The starting design was a 118-residue nanobody modelled against a transcriptional regulator from an unclassified Haladaptatus.

Target sequence: MCDSRGDPASEYETGVERAVLQTLADSTPRHAMEIADAVSHHPITVERACSRLVERGHIRSLTGGYFERTERGERLLDARAEVRI

Starting nanobody: QVQLQESGGGLVQAGGSLRLSCAASAADISLYSVGWYRQAPGKERAAAAAALSNGKTSAADSVKGRFTISRDNAKNTVYLQMNSLKPEDTAVYYCAAANSSYPRSVYWGQGTQVTVSS

Co-folded model of the target and the binder:
């Protein structure tokens, strides 16, 4: 039996992925370098986190190395906050 | 607002070294995270090394141990020391600066060509 603690939901809840998604909460497209500055992680680590979030539909990739949050990503952030206005 | 100018590129033999400079003006570069990106022919631009505004530095695995990024805030300049150069390092190198407190855009230099011959 494989390790059930490694289920897909727990993968994109890593600290880096959560922090990346939070930097995109206002729907402003941001470059991986801007995100890296905000989360204090190497741009390559940030780009990997972005790729996983894109695969899950929580952000989308734009040209030039930019990313923006999707409506699905917004709902994920809202569910995690447990406070909805 | 930040203006960046790269210099130090050129032609070098494999195994050689170069130091690239990213001179900043119109803003204090110490307030910015700075990354060195490179774009090889036919490839997408990719991060090689970064010096974050909090002082943390890192390099991509492909250049780790060979490339070192450093800052000289008195000169408002960021450097990329490239050692043990390989033909695969041939690319246009760009510096980029970002400050997450002012997230309007990433500022880019115009690039400097590095060519490593075998």
């Amino acid at each position: 039996m494989c390790d059930s603690r490694g289920d897909p939901a727990s993968e994109y809840e890593t600290g880096v992925e959560r922090a990346v998604l939070q930097t995109l909460a206002d729907s402003t497209p941001r470059h991986a370098m801007e995100i890296a500055d905000a989360v204090s992680h190497h741009p390559i680590t940030v780009e990997r986190a972005c790729s996983r979030l894109v695969e899950r539909g929580h952000i989308r990739s734009l040209t030039g190395g930019y990313f923006e949050r999707t409506e699905r990503g917004e709902r994920l952030l809202d569910a995690r906050a447990e406070v909805r206005i | 607002q930040v203006q960046l100018q790269e210099s130090g590129g050129g032609l070098v033999q494999a195994g050689g070294s170069l130091r690239l400079s990213c001179a900043a003006s119109a803003a204090d570069i110490s307030l910015y995270s700075v990354g060195w990106y490179r774009q090889a022919p036919g490839k997408e631009r990719a991060a090689a090394a970064a010096a974050l505004s909090n002082g943390k530095t890192s390099a991509a695995d492909s250049v780790k141990g060979r490339f070192t990024i450093s800052r000289d805030n008195a000169k408002n300049t960021v450097y990329l020391q490239m050692n043990s150069l390989k033909p695969e390092d041939t690319a246009v190198y760009y510096c980029a600066a970002a400050n997450s407190s002012y997230p309007r855009s990433v500022y880019w230099g115009q690039g400097t060509q590095v060519t490593v011959s075998s």

Residues are numbered sequentially along each chain, not by an antibody scheme. All structures and outcomes were computed, so they may not reflect real binding.

The binder's three CDR loops and part of its framework lay across target residues 31 to 44. Binder S33, S53 and S100 formed hydrogen bonds to target D37, CDR2 followed the target from S40 to P43, and CDR3 covered H31, M33, E34 and A38. Framework residues flanked the site, with Y37 and W108 against target H31, and A47 and A60 against target I44. Each candidate was made from the running best and compared with it.

The first candidate, carrying A to I at position 50, showed a large predicted loss of affinity. This CDR2 alanine had rested against target P43, and with isoleucine the binder could not be placed reliably. The branched side chain may have been too bulky for the space.

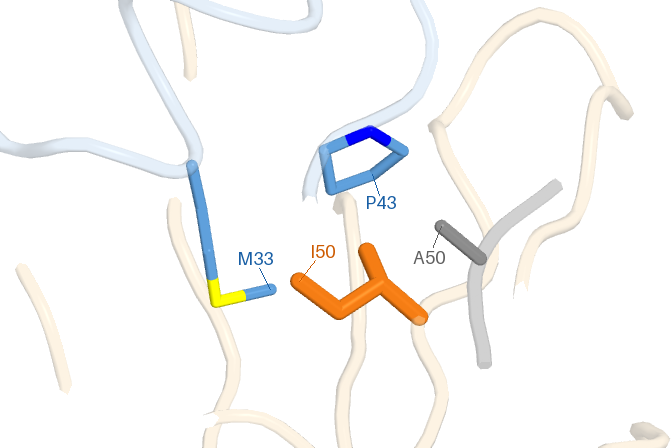
A to I at position 50 near target M33 and P43, with the old side chain gray, the new one orange and target residues blue. Throughout, dashed lines are the polar contacts of just the one model drawn; the discussion ignores those that don't recur across predictions.

Next came K to Y at position 56 with A to N at position 98, and the verdict was a large predicted loss. Binder K56 had hydrogen-bonded to the backbone of target S40, while A98 lay against target M33 and E34. No dependable complex emerged, and either replacement could have been responsible.

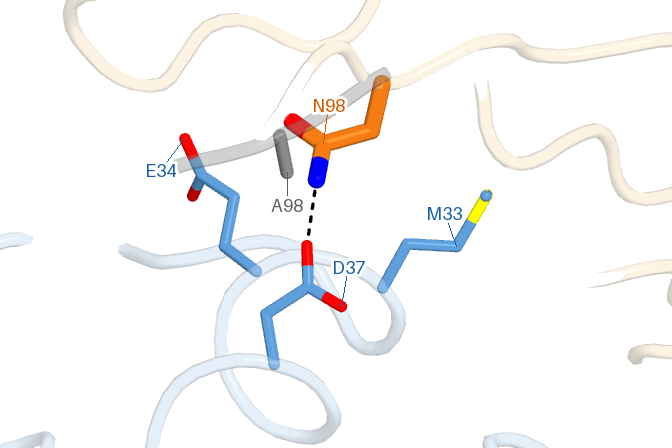
A to N at position 98, with target M33, E34 and D37.

The binder with L to F at position 52 and S to G at position 58 was predicted to underperform the running best. In CDR2, L52 had contacted target S40 and H41, and S58 had lain against target H42 with a backbone hydrogen bond to it. The new arrangement was uncertain, leaving the effects of a larger ring and a more flexible backbone unseparated.

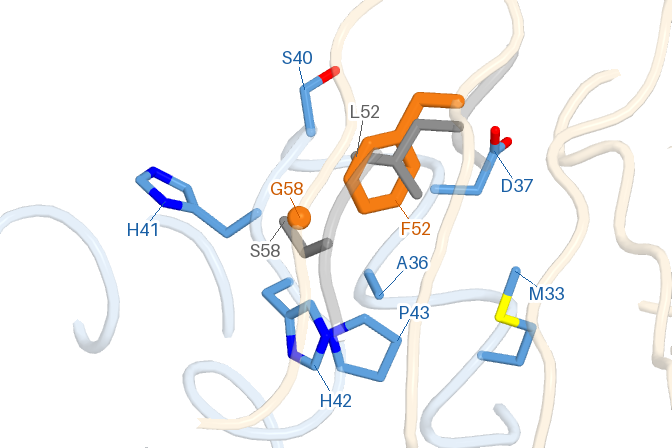
L to F at position 52 and S to G at position 58, with target S40 through P43 among the residues drawn.

The variant with S to K at position 33 and A to S at position 59 was expected to bind far less strongly. Binder S33 in CDR1 had hydrogen-bonded to target D37, and the A59 backbone to target H42. Lysine can pair with aspartate, but no reliable pose resulted, perhaps because it was too long for a site that serine already reached.

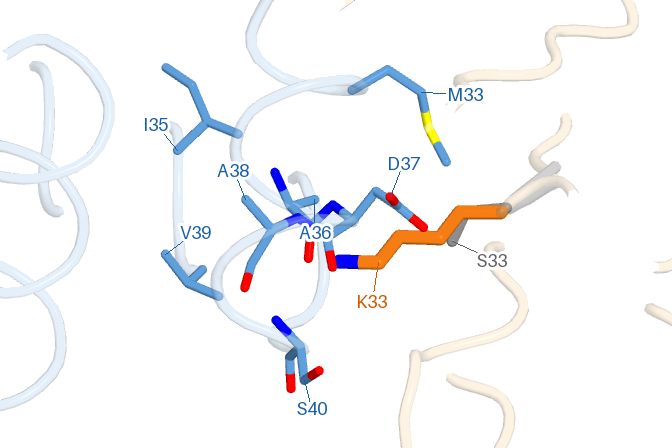
S to K at position 33, overlaid on the earlier pose, with target M33 and I35 through S40.

For S to T at position 58, the prediction was a large loss in affinity. Threonine kept the hydroxyl and added only a methyl group, yet the binder no longer settled convincingly on the target. Branching so near the backbone may have disturbed the close fit to target H42.

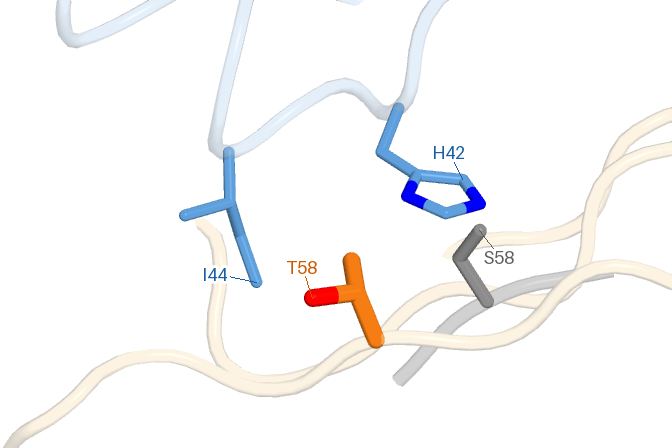
S to T at position 58, with target H42 and I44.

Together, L to E at position 52 and S to N at position 100 made a much poorer binder in the model. The first put a charge where leucine had met target S40 and H41, and the second altered a CDR3 serine that hydrogen-bonded to target D37. Without a trustworthy pose, the loss could not be assigned to either.

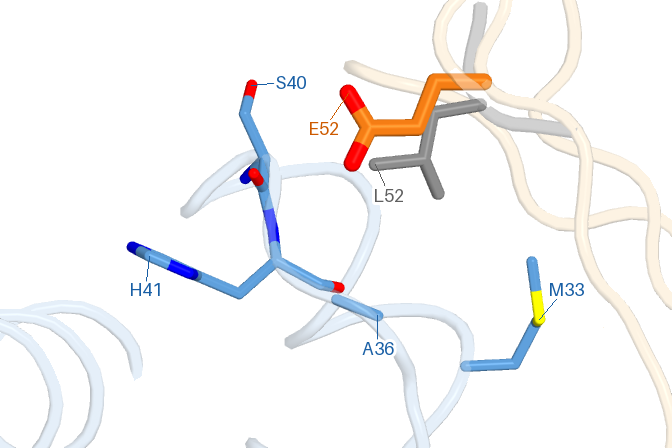
L to E at position 52, overlaid on the earlier pose, with target M33, A36, S40 and H41.

The binder carrying P to Q at position 103 and V to L at position 106 showed a predicted gain in affinity. In CDR3, P103 had only grazed target R30 and E34, and glutamine made no lasting contact. L106 kept valine's contacts with target H31 and E34 and also reached M33, a suitable partner for a longer nonpolar side chain.

Elsewhere, binder S105 gained a hydrogen bond to target E34. The bonds from binder S53 to target D37 and from binder A59 to target H42 were lost, as was the contact of A98 with E34. The added packing may have helped, but neither replacement was tested alone. Both were carried forward.

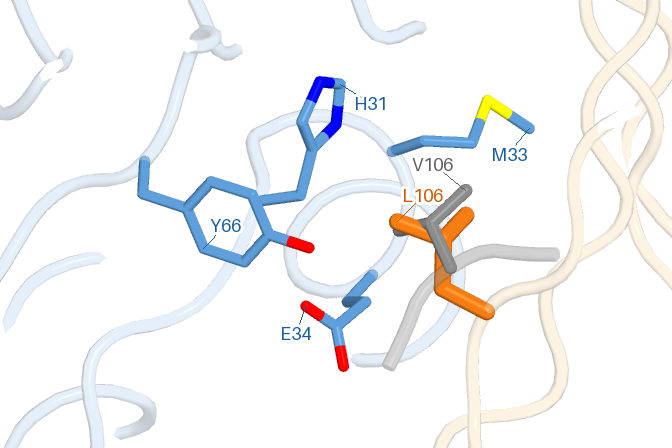
V to L at position 106, with target H31, M33, E34 and Y66.

Combining L to F at position 52 with S to A at position 100 gave a large predicted loss. Binder L52 by then touched target S40, H41 and H42, and alanine removed the hydroxyl that S100 had offered to target D37. The model found no convincing placement, and the two effects could not be distinguished.

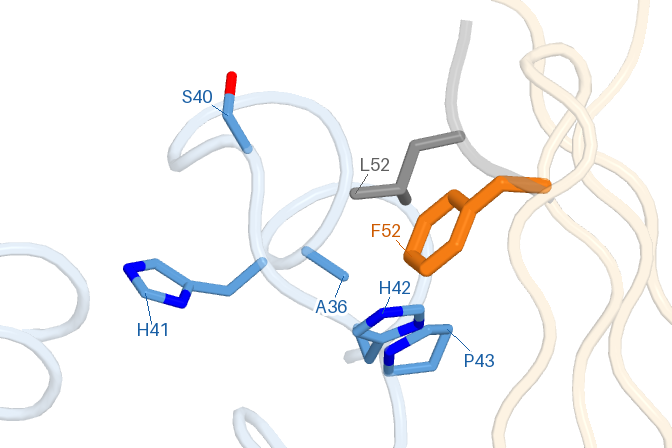
L to F at position 52, with target A36 and S40 through P43.

The binder with S to M at position 100 was predicted to outbind the running best. Methionine gave up serine's side-chain hydrogen bond to target D37 but kept the backbone one, stayed against A38, and extended to R30 and E34. Its long, flexible side chain could lie along the nonpolar stems of these charged residues, which probably outweighed the lost bond. It was carried forward.

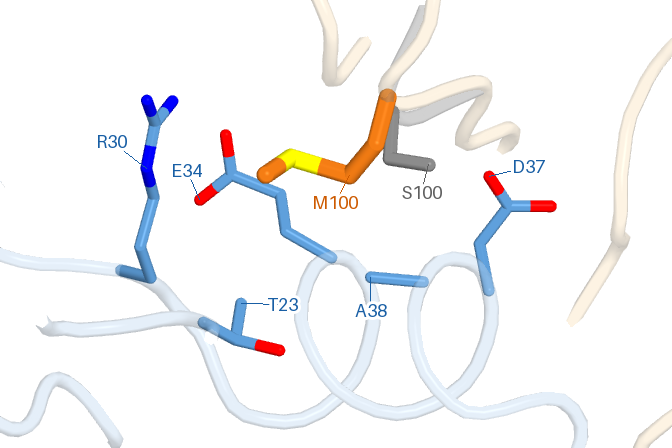
S to M at position 100, with target T23, R30, E34, D37 and A38.

The variant with L to R at position 106 was expected to bind much less strongly. Leucine had sat against target H31, M33 and E34, whereas arginine yielded no reliable complex. Despite the nearby glutamate, this site appeared to suit nonpolar packing better than a long, charged side chain.

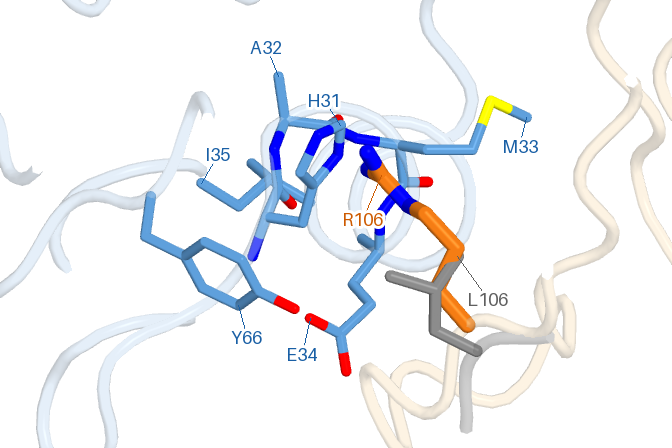
L to R at position 106, overlaid on the earlier pose, with target H31 through I35 and Y66.

For L to F at position 52 on its own, the model indicated a large loss in affinity. Phenylalanine still met target H41 and H42, but exchanged leucine's contact with S40 for one with A36. The rigid ring may have fitted this loop less well, and it could have contributed to both earlier losses in which it appeared.

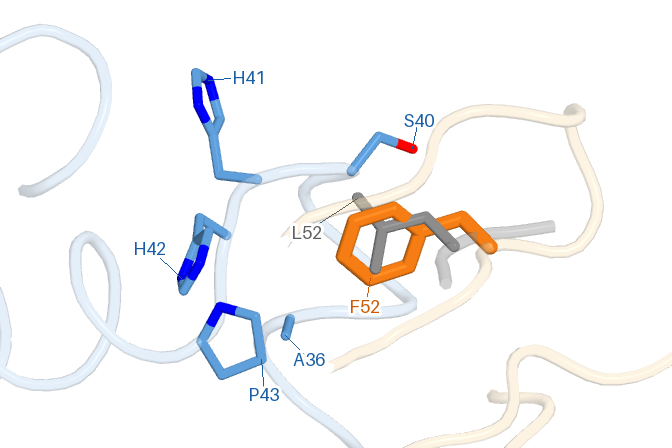
L to F at position 52, with target A36 and S40 through P43.

Replacing S with I at position 33 and S with T at position 105 made a far poorer predicted binder. These serines had hydrogen-bonded to target D37 and E34, respectively. Isoleucine could not supply such a bond and threonine added bulk, so either might account for the unresolved pose.

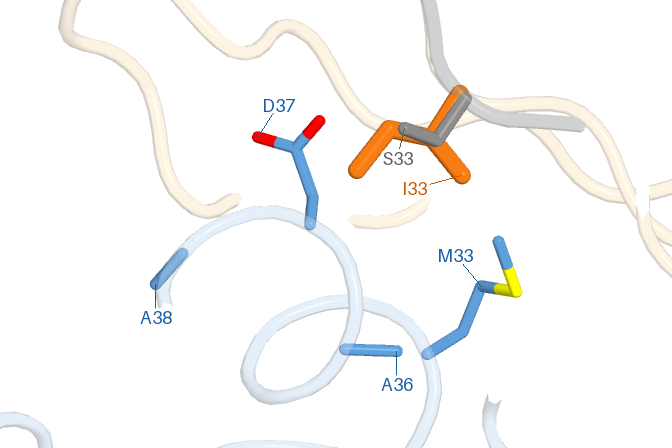
S to I at position 33, overlaid on the earlier pose, with target M33, A36, D37 and A38.

The binder carrying A to S at position 50 showed a gain in computed affinity. Serine preserved the contact with target P43 and added a hydrogen bond to H42. Taken with the isoleucine result, this suggested room for a small polar group but not for a bulky one. S50 joined the running best.

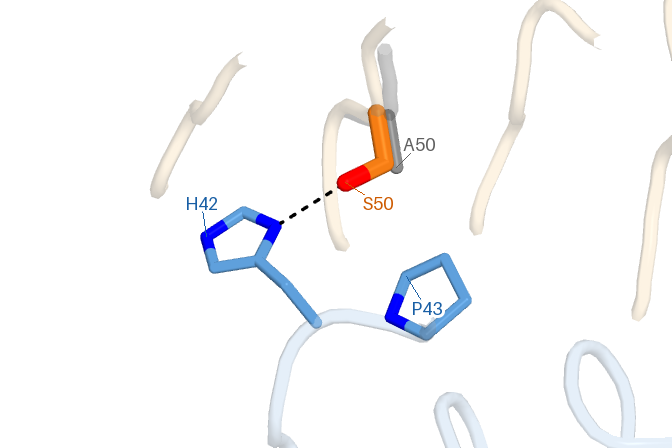
A to S at position 50, with target H42 and P43.

The next candidate paired V to S at position 34 with A to L at position 98, for a large predicted loss. Binder V34 had only brushed target M33, while A98 lay directly against it. The pose became uncertain, possibly through crowding by leucine or because serine weakened the nanobody's own packing.

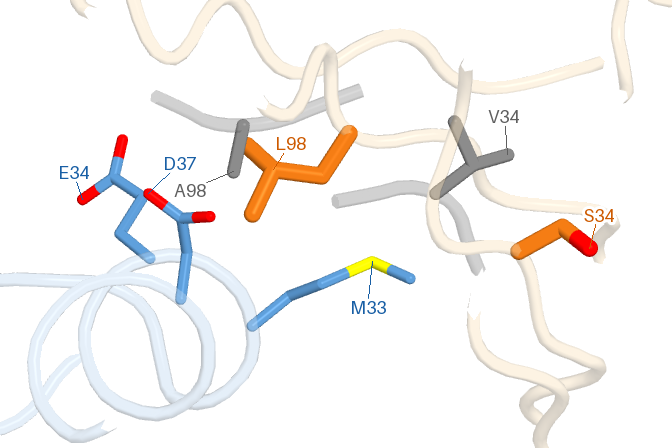
V to S at position 34 and A to L at position 98, with target M33, E34 and D37.

The binder with S to V at position 53 was predicted to roughly match the running best. This CDR2 serine had already lost its hydrogen bond to target D37, and valine made similarly marginal contact, so little was at stake. Serine was retained.

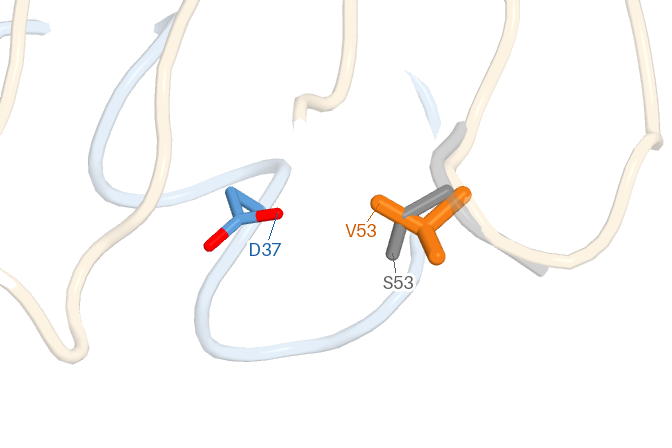
S to V at position 53, with target D37.

The variant with A to K at position 98 was expected to bind far less strongly. Lysine replaced a methyl group resting on target M33 and left no credible pose. All three larger residues tried here accompanied large losses, consistent with a tight space, although only lysine was tested alone.

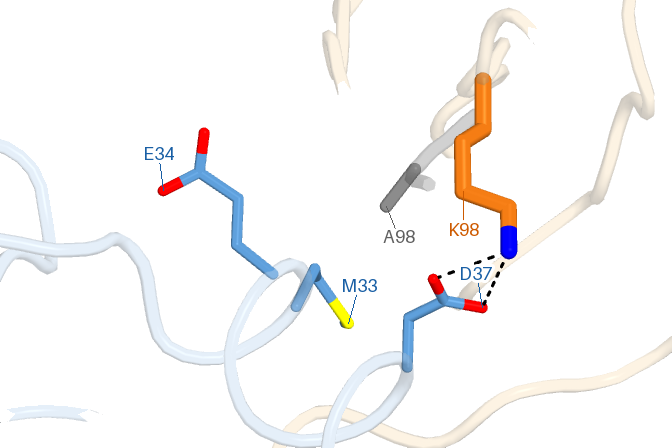
A to K at position 98, with target M33, E34 and D37.

For S to R at position 33 with L to A at position 52, the prediction was a large loss in affinity. Arginine spread across target M33, A36 and D37 without retaining serine's hydrogen bond, and alanine lost leucine's hold on S40, H41 and H42. Binder S50 also lost its bond to target H42, and binder A47 its contact with target P43. The wider reach of arginine apparently did not offset these losses.

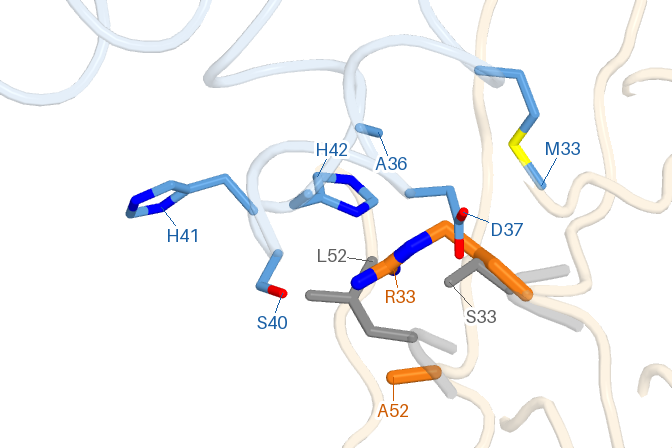
S to R at position 33 and L to A at position 52, with target M33, A36, D37 and S40 through H42.

Replacing V with I at position 34 made an essentially equivalent binder in the model. Both side chains only skimmed target M33, so the extra carbon added little to the interface. Valine was kept.

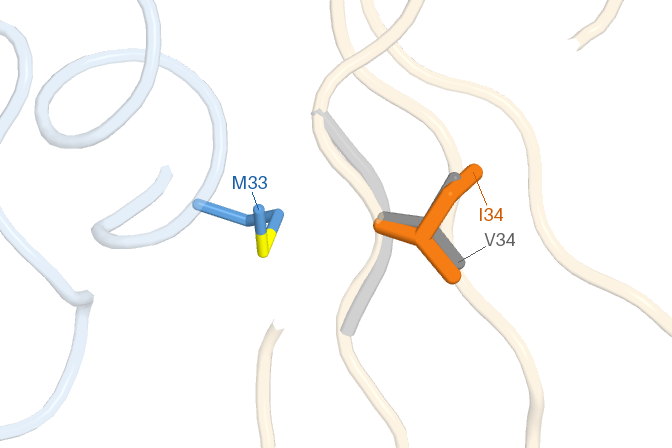
V to I at position 34, with target M33.

The best design overall carried four replacements: A to S at position 50, S to M at position 100, P to Q at position 103 and V to L at position 106. It was predicted to bind far better than the start, with a confidently modelled interface.

Final nanobody: QVQLQESGGGLVQAGGSLRLSCAASAADISLYSVGWYRQAPGKERAAAASALSNGKTSAADSVKGRFTISRDNAKNTVYLQMNSLKPEDTAVYYCAAANMSYQRSLYWGQGTQVTVSS

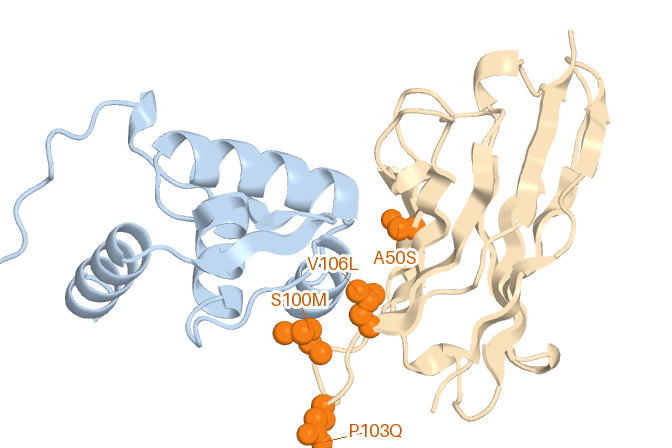
The whole final complex, with the target pale blue, the binder pale orange and side chains that differ from the start as orange spheres.

The predictions favored small residues where the chains approached closely: binder S33 bonded to target D37, S50 bonded to H42 beside P43, S58 against H42, and A98 against M33. Serine at binder position 105 supplied a hydrogen bond to target E34, although it was never varied alone.

Flexible nonpolar side chains were favored around these points, with binder L52 on target S40 through H42, M100 across R30, E34 and A38, and L106 on H31, M33 and E34. Framework Y37, A47 and W108 completed the interface but were not tested, while the replacements tried alone at positions 34 and 53 made little difference. The predictions argued against branched residues at binder positions 50 and 58, phenylalanine at 52, and long positive side chains at 98 and 106, even with acidic target residues nearby. Every candidate that enlarged S33 also fared much worse, though always alongside a second replacement.